# Designing a nanobody against a viral metagenome methyltransferase

The target is a methyltransferase from a viral metagenome, or possibly one domain of it: MKMEGQYTFNNWYIPQRMMDGINRYLDYGVIPGGFLQAVICNDLMEAACRADIENRNNLPAFVAFFYHHTPSGCWGSQEKMLAWHERGGLTCN

The starting nanobody, numbered sequentially along its chain, is: QVQLQESGGGLVQAGGSLRLSCAASGSESNFYRWGWYRQAPGKLRELVAAIRFTGPTKYADSVKGRFTISRDNAKNTVYLQMNSLKAEDTAVYYCNAKLSYRGKDYSYWGQGTQVTVSS

Co-folded model of the target and the binder:
Amino acid sequence: MKMEGQYTFNNWYIPQRMMDGINRYLDYGVIPGGFLQAVICNDLMEAACRADIENRNNLPAFVAFFYHHTPSGCWGSQEKMLAWHERGGLTCN
Amino acid sequence: QVQLQESGGGLVQAGGSLRLSCAASGSESNFYRWGWYRQAPGKLRELVAAIRFTGPTKYADSVKGRFTISRDNAKNTVYLQMNSLKAEDTAVYYCNAKLSYRGKDYSYWGQGTQVTVSS
């Protein structure tokens, strides 16, 4: 699978417009909007309800991305998200 | 278990180039971050370059414009292209890879490869 600007998982993808918020969260700990917060916090119902149509249709790609390709400390609960924010993301390394 | 093996180090004249490689062995390939670090005698180990799974890179100020980190996902390998080498680049270079597995993070280090830049 080529990673030339768009993450894909099977036939699902993360819309490129969502990547800036994801990368700012990963790199600097900047808390994103409600849909991404719900994904990060492992809140399926809230993620599905807050997603626009494109994001909802591609929810598995968001899940696979965080599960497989980000530090485990940055997702899974609100506590983890807030701790990631407090540390300033990956740039504090 | 994951093991990292660096290669490509050696002796080179100032202004020359080297390409370091680091290959991961083992069953896992879900590395979310690769890094190259270096340590000169009497100095602390420092980050040289890093690349995330999605492509964003980070470089030490001292190597920007001269070094390029890249990865080959199919070969589970990361590279460091080092151009316009200077004497101050002389160090042991270490590969680092970070992996997330079953809710835990793991960090692996190679044994290092010597880079010596002669004037």

All structures and effects described here come from computation, not from experiment.

Variant 1. Gly103Asn/Asp105Ser alters the binder's CDR3 loop. The Gly103 backbone hydrogen-bonds to target Ser72, while Asp105 rests against target Pro71 and Ser72 and bonds to that serine's backbone and side chain. The result is a large predicted loss, with no reliable binding pose. Serine may be too short to replace aspartate, or position 103 may need glycine's flexibility.

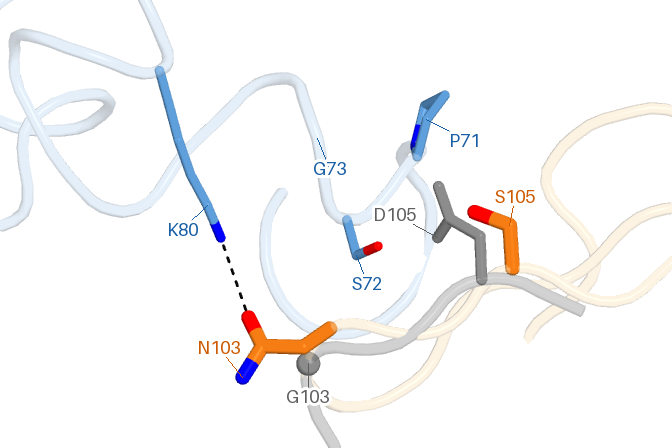
Gly103Asn/Asp105Ser near target Pro71 and Ser72, with old side chains gray, new ones orange and target residues blue. Only one of the repeated predictions is pictured each time, with dashes for its possible hydrogen bonds; the text follows the consensus of the predictions, so the two can differ.

Variant 2. Phe53Ser/Gly103Ile replaces a CDR2 ring that lies against target Tyr7 and His69, along with the glycine bonded to target Ser72. Predicted affinity is far lower, and the binder cannot be placed with confidence. Losing aromatic packing and forcing a branched residue into a glycine site are both plausible causes.

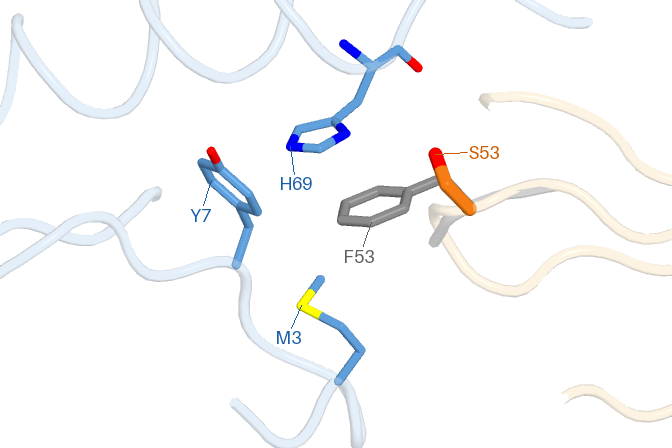
Phe53Ser, overlaid on the earlier pose, with target Met3, Tyr7 and His69.

Variant 3. Ser29Asp/Lys58Leu/Tyr101Ser changes one residue in each CDR, none in steady contact with the target. The combination is predicted to be deleterious. No dependable pose emerges, and the old contacts offer no explanation, so the effect may act through loop shape.

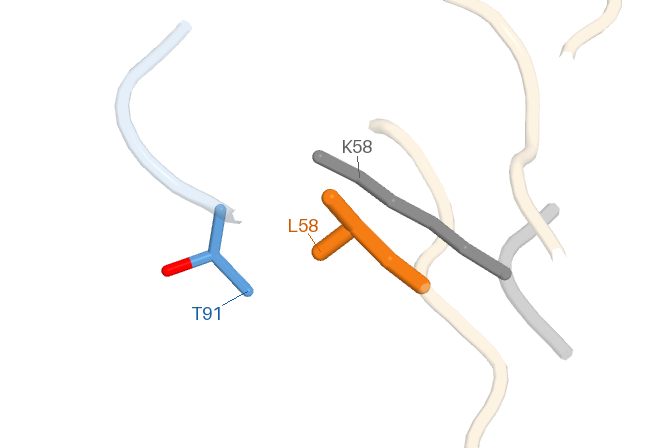
Lys58Leu beside target Thr91.

Variant 4. Thr54Ser/Lys58Leu repeats the lysine change and removes a methyl group from CDR2's Thr54, which touches target Phe65. It is predicted to be neutral, so the starting design remains the running best. Ser54 still meets target Phe65, Leu58 reaches target Thr91, and binder Asn30 bonds to target His68 and His69. Extra contacts need not bring a net gain.

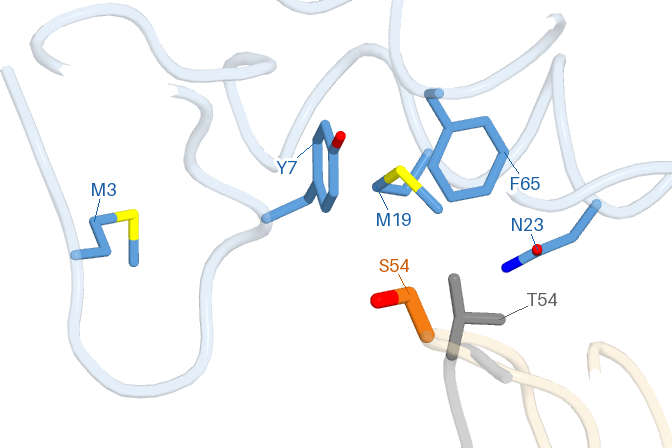
Thr54Ser among target Met19, Asn23 and Phe65.

Variant 5. Tyr32Phe/Arg33Leu/Thr57Ala removes the hydroxyl from a CDR1 ring lying on target His69, Thr70 and Pro71. Binder Arg33 and Thr57 have no steady contacts. This variant is predicted to bind more tightly and becomes the running best. Phe32 keeps the ring's contacts, and Leu33 now meets target Leu90. That hydrophobic pairing may explain the gain, although no change is tested alone.

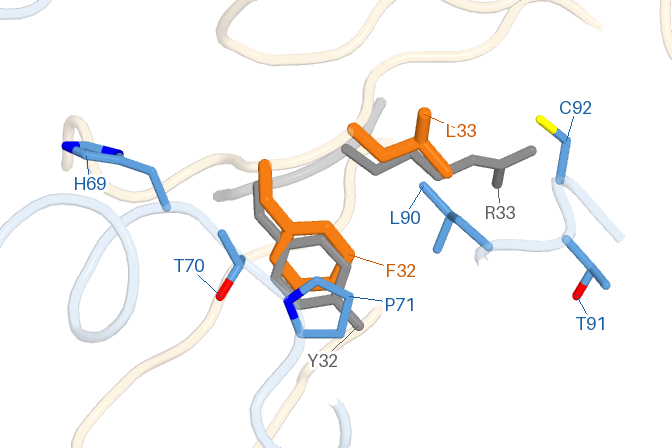
Tyr32Phe/Arg33Leu with target His69, Thr70, Pro71 and Leu90.

Variant 6. Phe32Ile/Arg52Pro replaces that same ring and CDR2's Arg52, which forms a salt bridge with target Asp27, hydrogen-bonds to Asn23 and leans on Leu26 and Leu90. The predicted loss is large, and no trustworthy pose remains. Proline cannot supply arginine's polar interactions and may distort the loop, while isoleucine lacks a flat packing face.

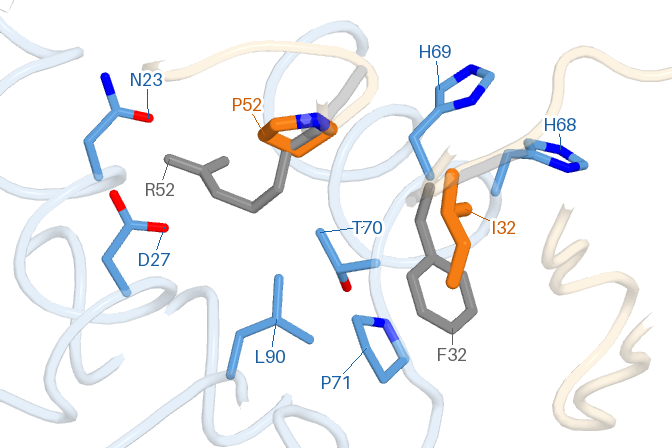
Phe32Ile/Arg52Pro near target Asn23, Asp27, Pro71 and Leu90.

Variant 7. Gly55Ile/Gly103Pro replaces a CDR2 glycine that grazes target Asn23 and the CDR3 glycine bonded to target Ser72. Predicted affinity is lower. Yet Ile55 packs against that asparagine and Pro103 keeps the backbone bond. Binder Arg102 gains packing with target Tyr67 and Trp75 but approaches Lys80, so charge repulsion or backbone strain may outweigh the additions.

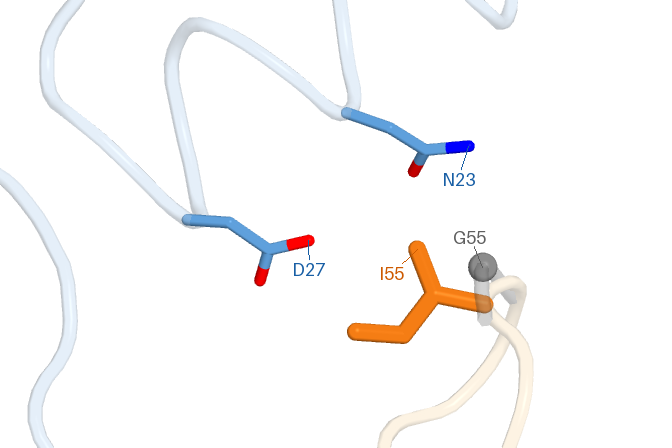
Gly55Ile beside target Asn23 and Asp27.

Variant 8. Ala50Phe/Pro56Thr alters CDR2, where Ala50 contacts target Cys92 and Pro56 skims target Asn23 and Asp27. The variant is predicted to bind more weakly. The binder shifts and Thr56 bonds to target Asp27, but Phe50 has no steady partner and binder Leu47 also leaves target Cys92. The ring may be too bulky for the alanine's place.

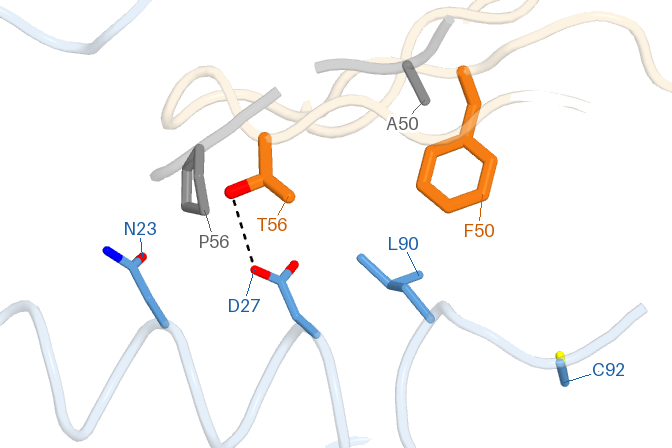
Ala50Phe/Pro56Thr with target Asn23, Asp27, Leu90 and Cys92.

Variant 9. Lys58Pro/Arg102Val removes two positive charges. Lys58 lightly touches target Asp27, Leu90 and Cys92, and Arg102 brushes target Tyr67. The pair is predicted to be strongly deleterious, leaving no reliable pose. Such faint contacts hardly explain this, but proline and valine both restrict the backbone and may reshape their loops.

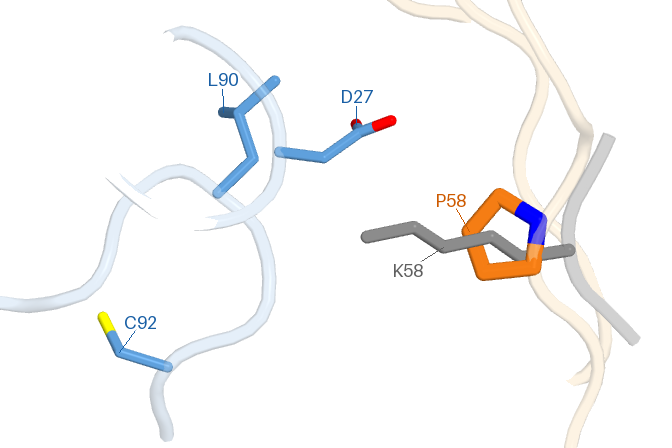
Lys58Pro near target Asp27, Leu90 and Cys92.

Variant 10. Asn30Gly/Arg52Leu changes a CDR1 residue at the fringe of target His68 and His69, plus the arginine paired with target Asp27. The outcome is a predicted loss. Leu52 retains only the contact with target Leu90, though binder Thr54 picks up a bond to target Asn23. Depriving the target's Asp27 of its polar partner is a likely cost.

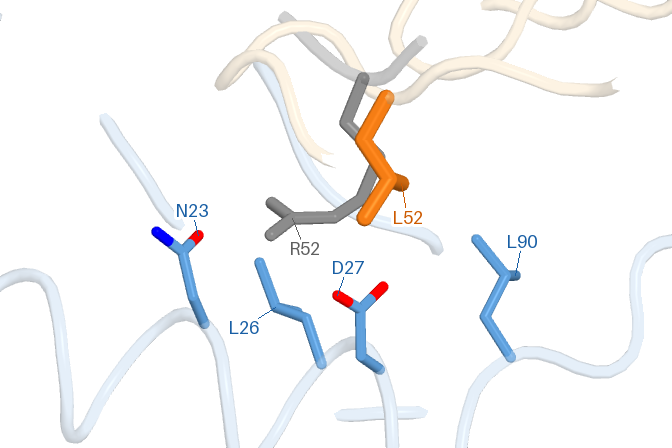
Arg52Leu among target Asn23, Leu26, Asp27 and Leu90.

Variant 11. Phe53Trp/Ser100Lys/Asp105Asn enlarges the ring on target Tyr7 and His69, lengthens a CDR3 serine that grazes target Tyr67, His68, Thr70 and Ser72, and neutralizes the aspartate at target Ser72. Predicted affinity is about the same, and the running best stands. Trp53 packs as before, and Lys100 bonds to the target backbone at Phe66, Tyr67 and Thr70. Asn105 lacks the bond to the target serine's side chain, so gains and losses may cancel.

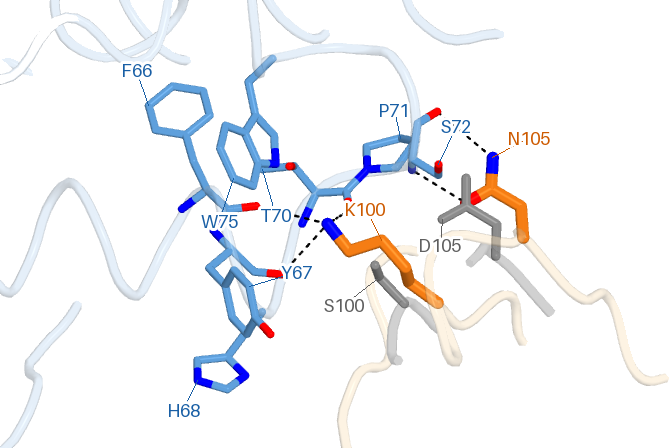
Ser100Lys/Asp105Asn with target Phe66, Tyr67, Thr70 and Ser72.

Variant 12. Lys58Asn/Lys104Arg changes two peripheral lysines, the first near target Asp27, Leu90 and Cys92, the second near target Ser72. It is predicted to be deleterious. Arg104 stays marginal, Asn58 makes no steady contact, and binder Leu33 loses target Leu90. A long side chain at position 58 may help seat this edge of the interface.

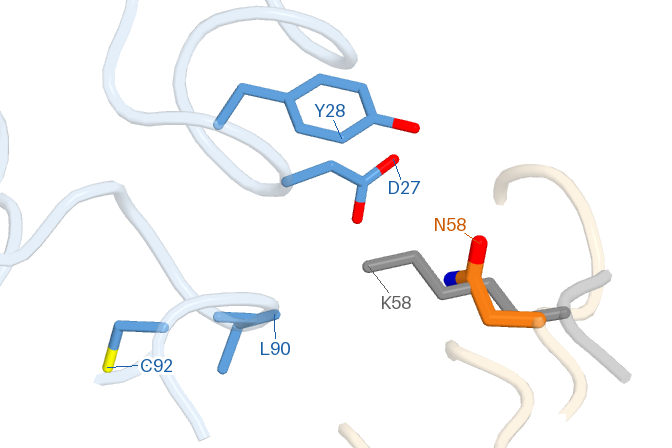
Lys58Asn near target Asp27, Tyr28, Leu90 and Cys92.

Variant 13. Arg52Thr/Thr54Ser shortens both the arginine bridging to target Asp27 and the threonine against target Phe65. The predicted gain is large, making this the running best. In a shifted pose, Thr52 and Ser54 both hydrogen-bond to target Asp27. Binder Phe32 trades target His69 for Leu90, Phe53 trades target Tyr7 for Met1, and Pro56 settles against target Asp27. Small hydroxyl groups probably satisfy the carboxylate while allowing a better fit. Thr54Ser was part of neutral variant 4, which suggests that Thr52 matters, alone or in partnership.

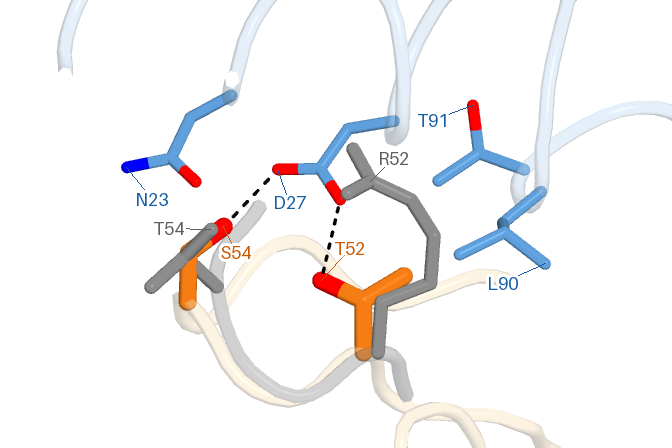
Arg52Thr/Thr54Ser, with the old binder overlaid on the new pose, near target Asn23, Asp27 and Leu90.

Variant 14. Ser29Asp/Trp34Met changes two CDR1 residues without steady target contacts. It is predicted to be beneficial and becomes the running best. Asp29 only brushes target His69 and Met34 has no steady partner, while binder Lys58 gains a bond to the backbone of target Leu90. The benefit may be indirect. Ser29Asp also appeared in variant 3, whose loss now points tentatively toward Tyr101Ser.

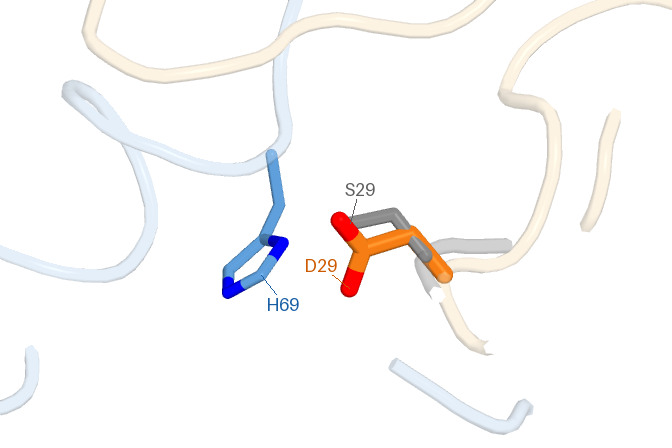
Ser29Asp beside target His69.

Variant 15. Phe53Tyr/Ser100Arg alters the ring now lying across target Met1, Lys2 and Met3, and the serine that contacts target His69 and bonds to the Thr70 backbone. The variant is predicted to bind much more weakly. Tyr53 exchanges its packing for a bond to the backbone of target Met3. Arg100 adds contacts, but binder Arg102 and Gly103 lose their backbone bonds to target Tyr67. The new interactions apparently displace more valuable ones.

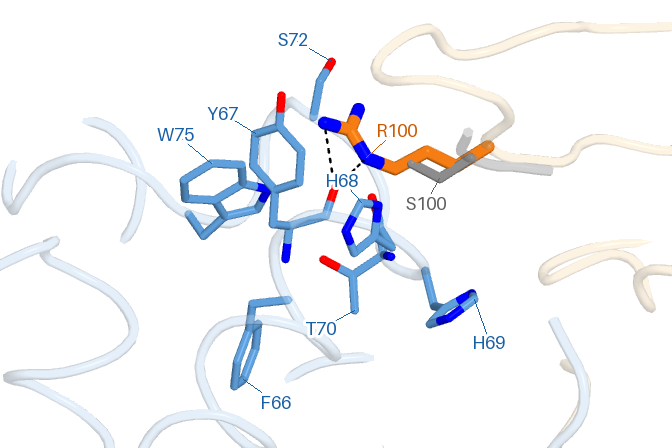
Ser100Arg among target Tyr67, His68, His69, Thr70 and Ser72.

Variant 16. Phe53Leu/Ser54Asp/Gly103Phe replaces the same ring, the serine bonded to target Asp27, and the glycine whose backbone pairs with that of target Tyr67. Predicted affinity is far lower, and the pose is unresolved. Placing Asp54 beside the target's aspartate probably causes repulsion, though the other changes could also contribute.

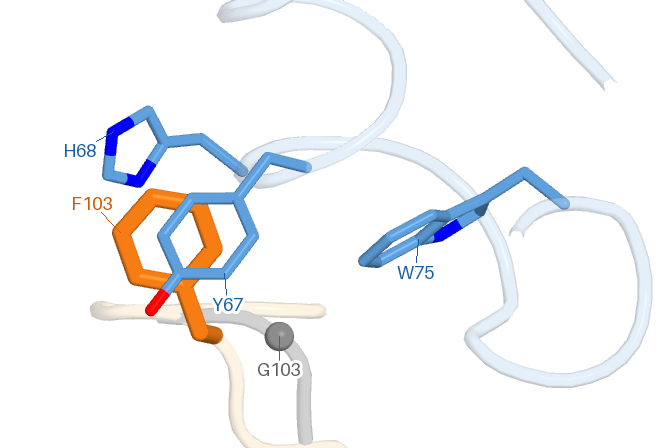
Gly103Phe, overlaid on the earlier pose, with target Tyr67, His68 and Trp75.

Variant 17. Ala57Phe/Arg102His changes a CDR2 alanine just touching target Thr91 and the arginine whose backbone bonds to target Tyr67. A large predicted loss follows. Phe57 packs against target Thr91 and CDR1 gains bonds to target Met1, but His102 loses the backbone bond. Binder Phe53, Ser54 and Pro56 also lose packing with target Lys2, Asn23 and Asp27, respectively, suggesting that both CDR2 and CDR3 sit less well.

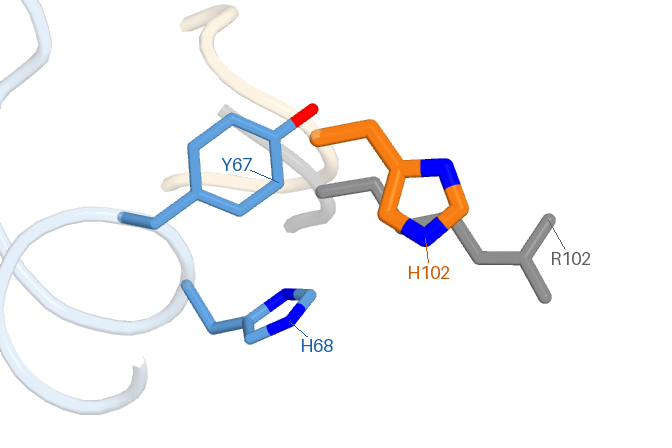
Arg102His beside target Tyr67 and His68.

The overall best is variant 14, which carries Ser29Asp/Tyr32Phe/Arg33Leu/Trp34Met/Arg52Thr/Thr54Ser/Thr57Ala and is predicted to bind far more tightly than the start. Its sequence is: QVQLQESGGGLVQAGGSLRLSCAASGSEDNFFLMGWYRQAPGKLRELVAAITFSGPAKYADSVKGRFTISRDNAKNTVYLQMNSLKAEDTAVYYCNAKLSYRGKDYSYWGQGTQVTVSS

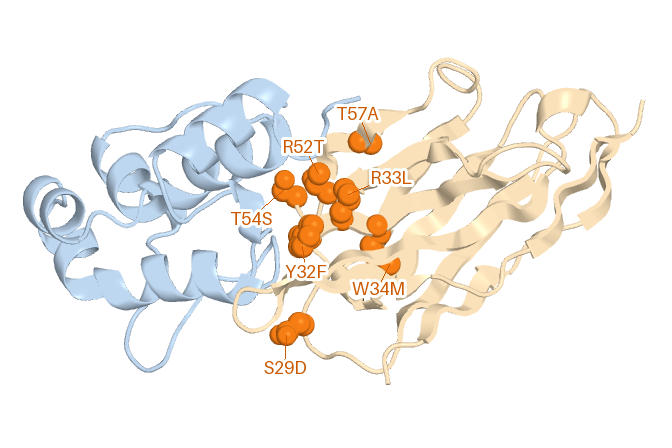
The final complex, with the target pale blue, the binder pale orange and side chains that differ from the start as orange spheres.

The predictions favor small hydroxyl side chains at binder positions 52 and 54, both bonding to target Asp27. Around them, they favor nonpolar packing: Phe32 on target Pro71 and Leu90, Phe53 on the target's first three residues, and Pro56 on target Asp27 and Tyr28. The long Lys58 reaches the target backbone at Leu90 and Cys92, and Asn30 bonds to it at Met1. In CDR3, they favor a small Ser100 at target Thr70, the Arg102 and Gly103 backbone at target Tyr67, and Asp105 at target Ser72.

Because the changes came in groups, the warnings are tentative. The predictions favor keeping glycine at 103 and avoiding proline at 52 or 58, leucine at 52, an acid at 54, and bulky rings at 50 or 57. Added contacts appear to be a poor trade when they disturb the polar interactions with target Asp27 and Tyr67.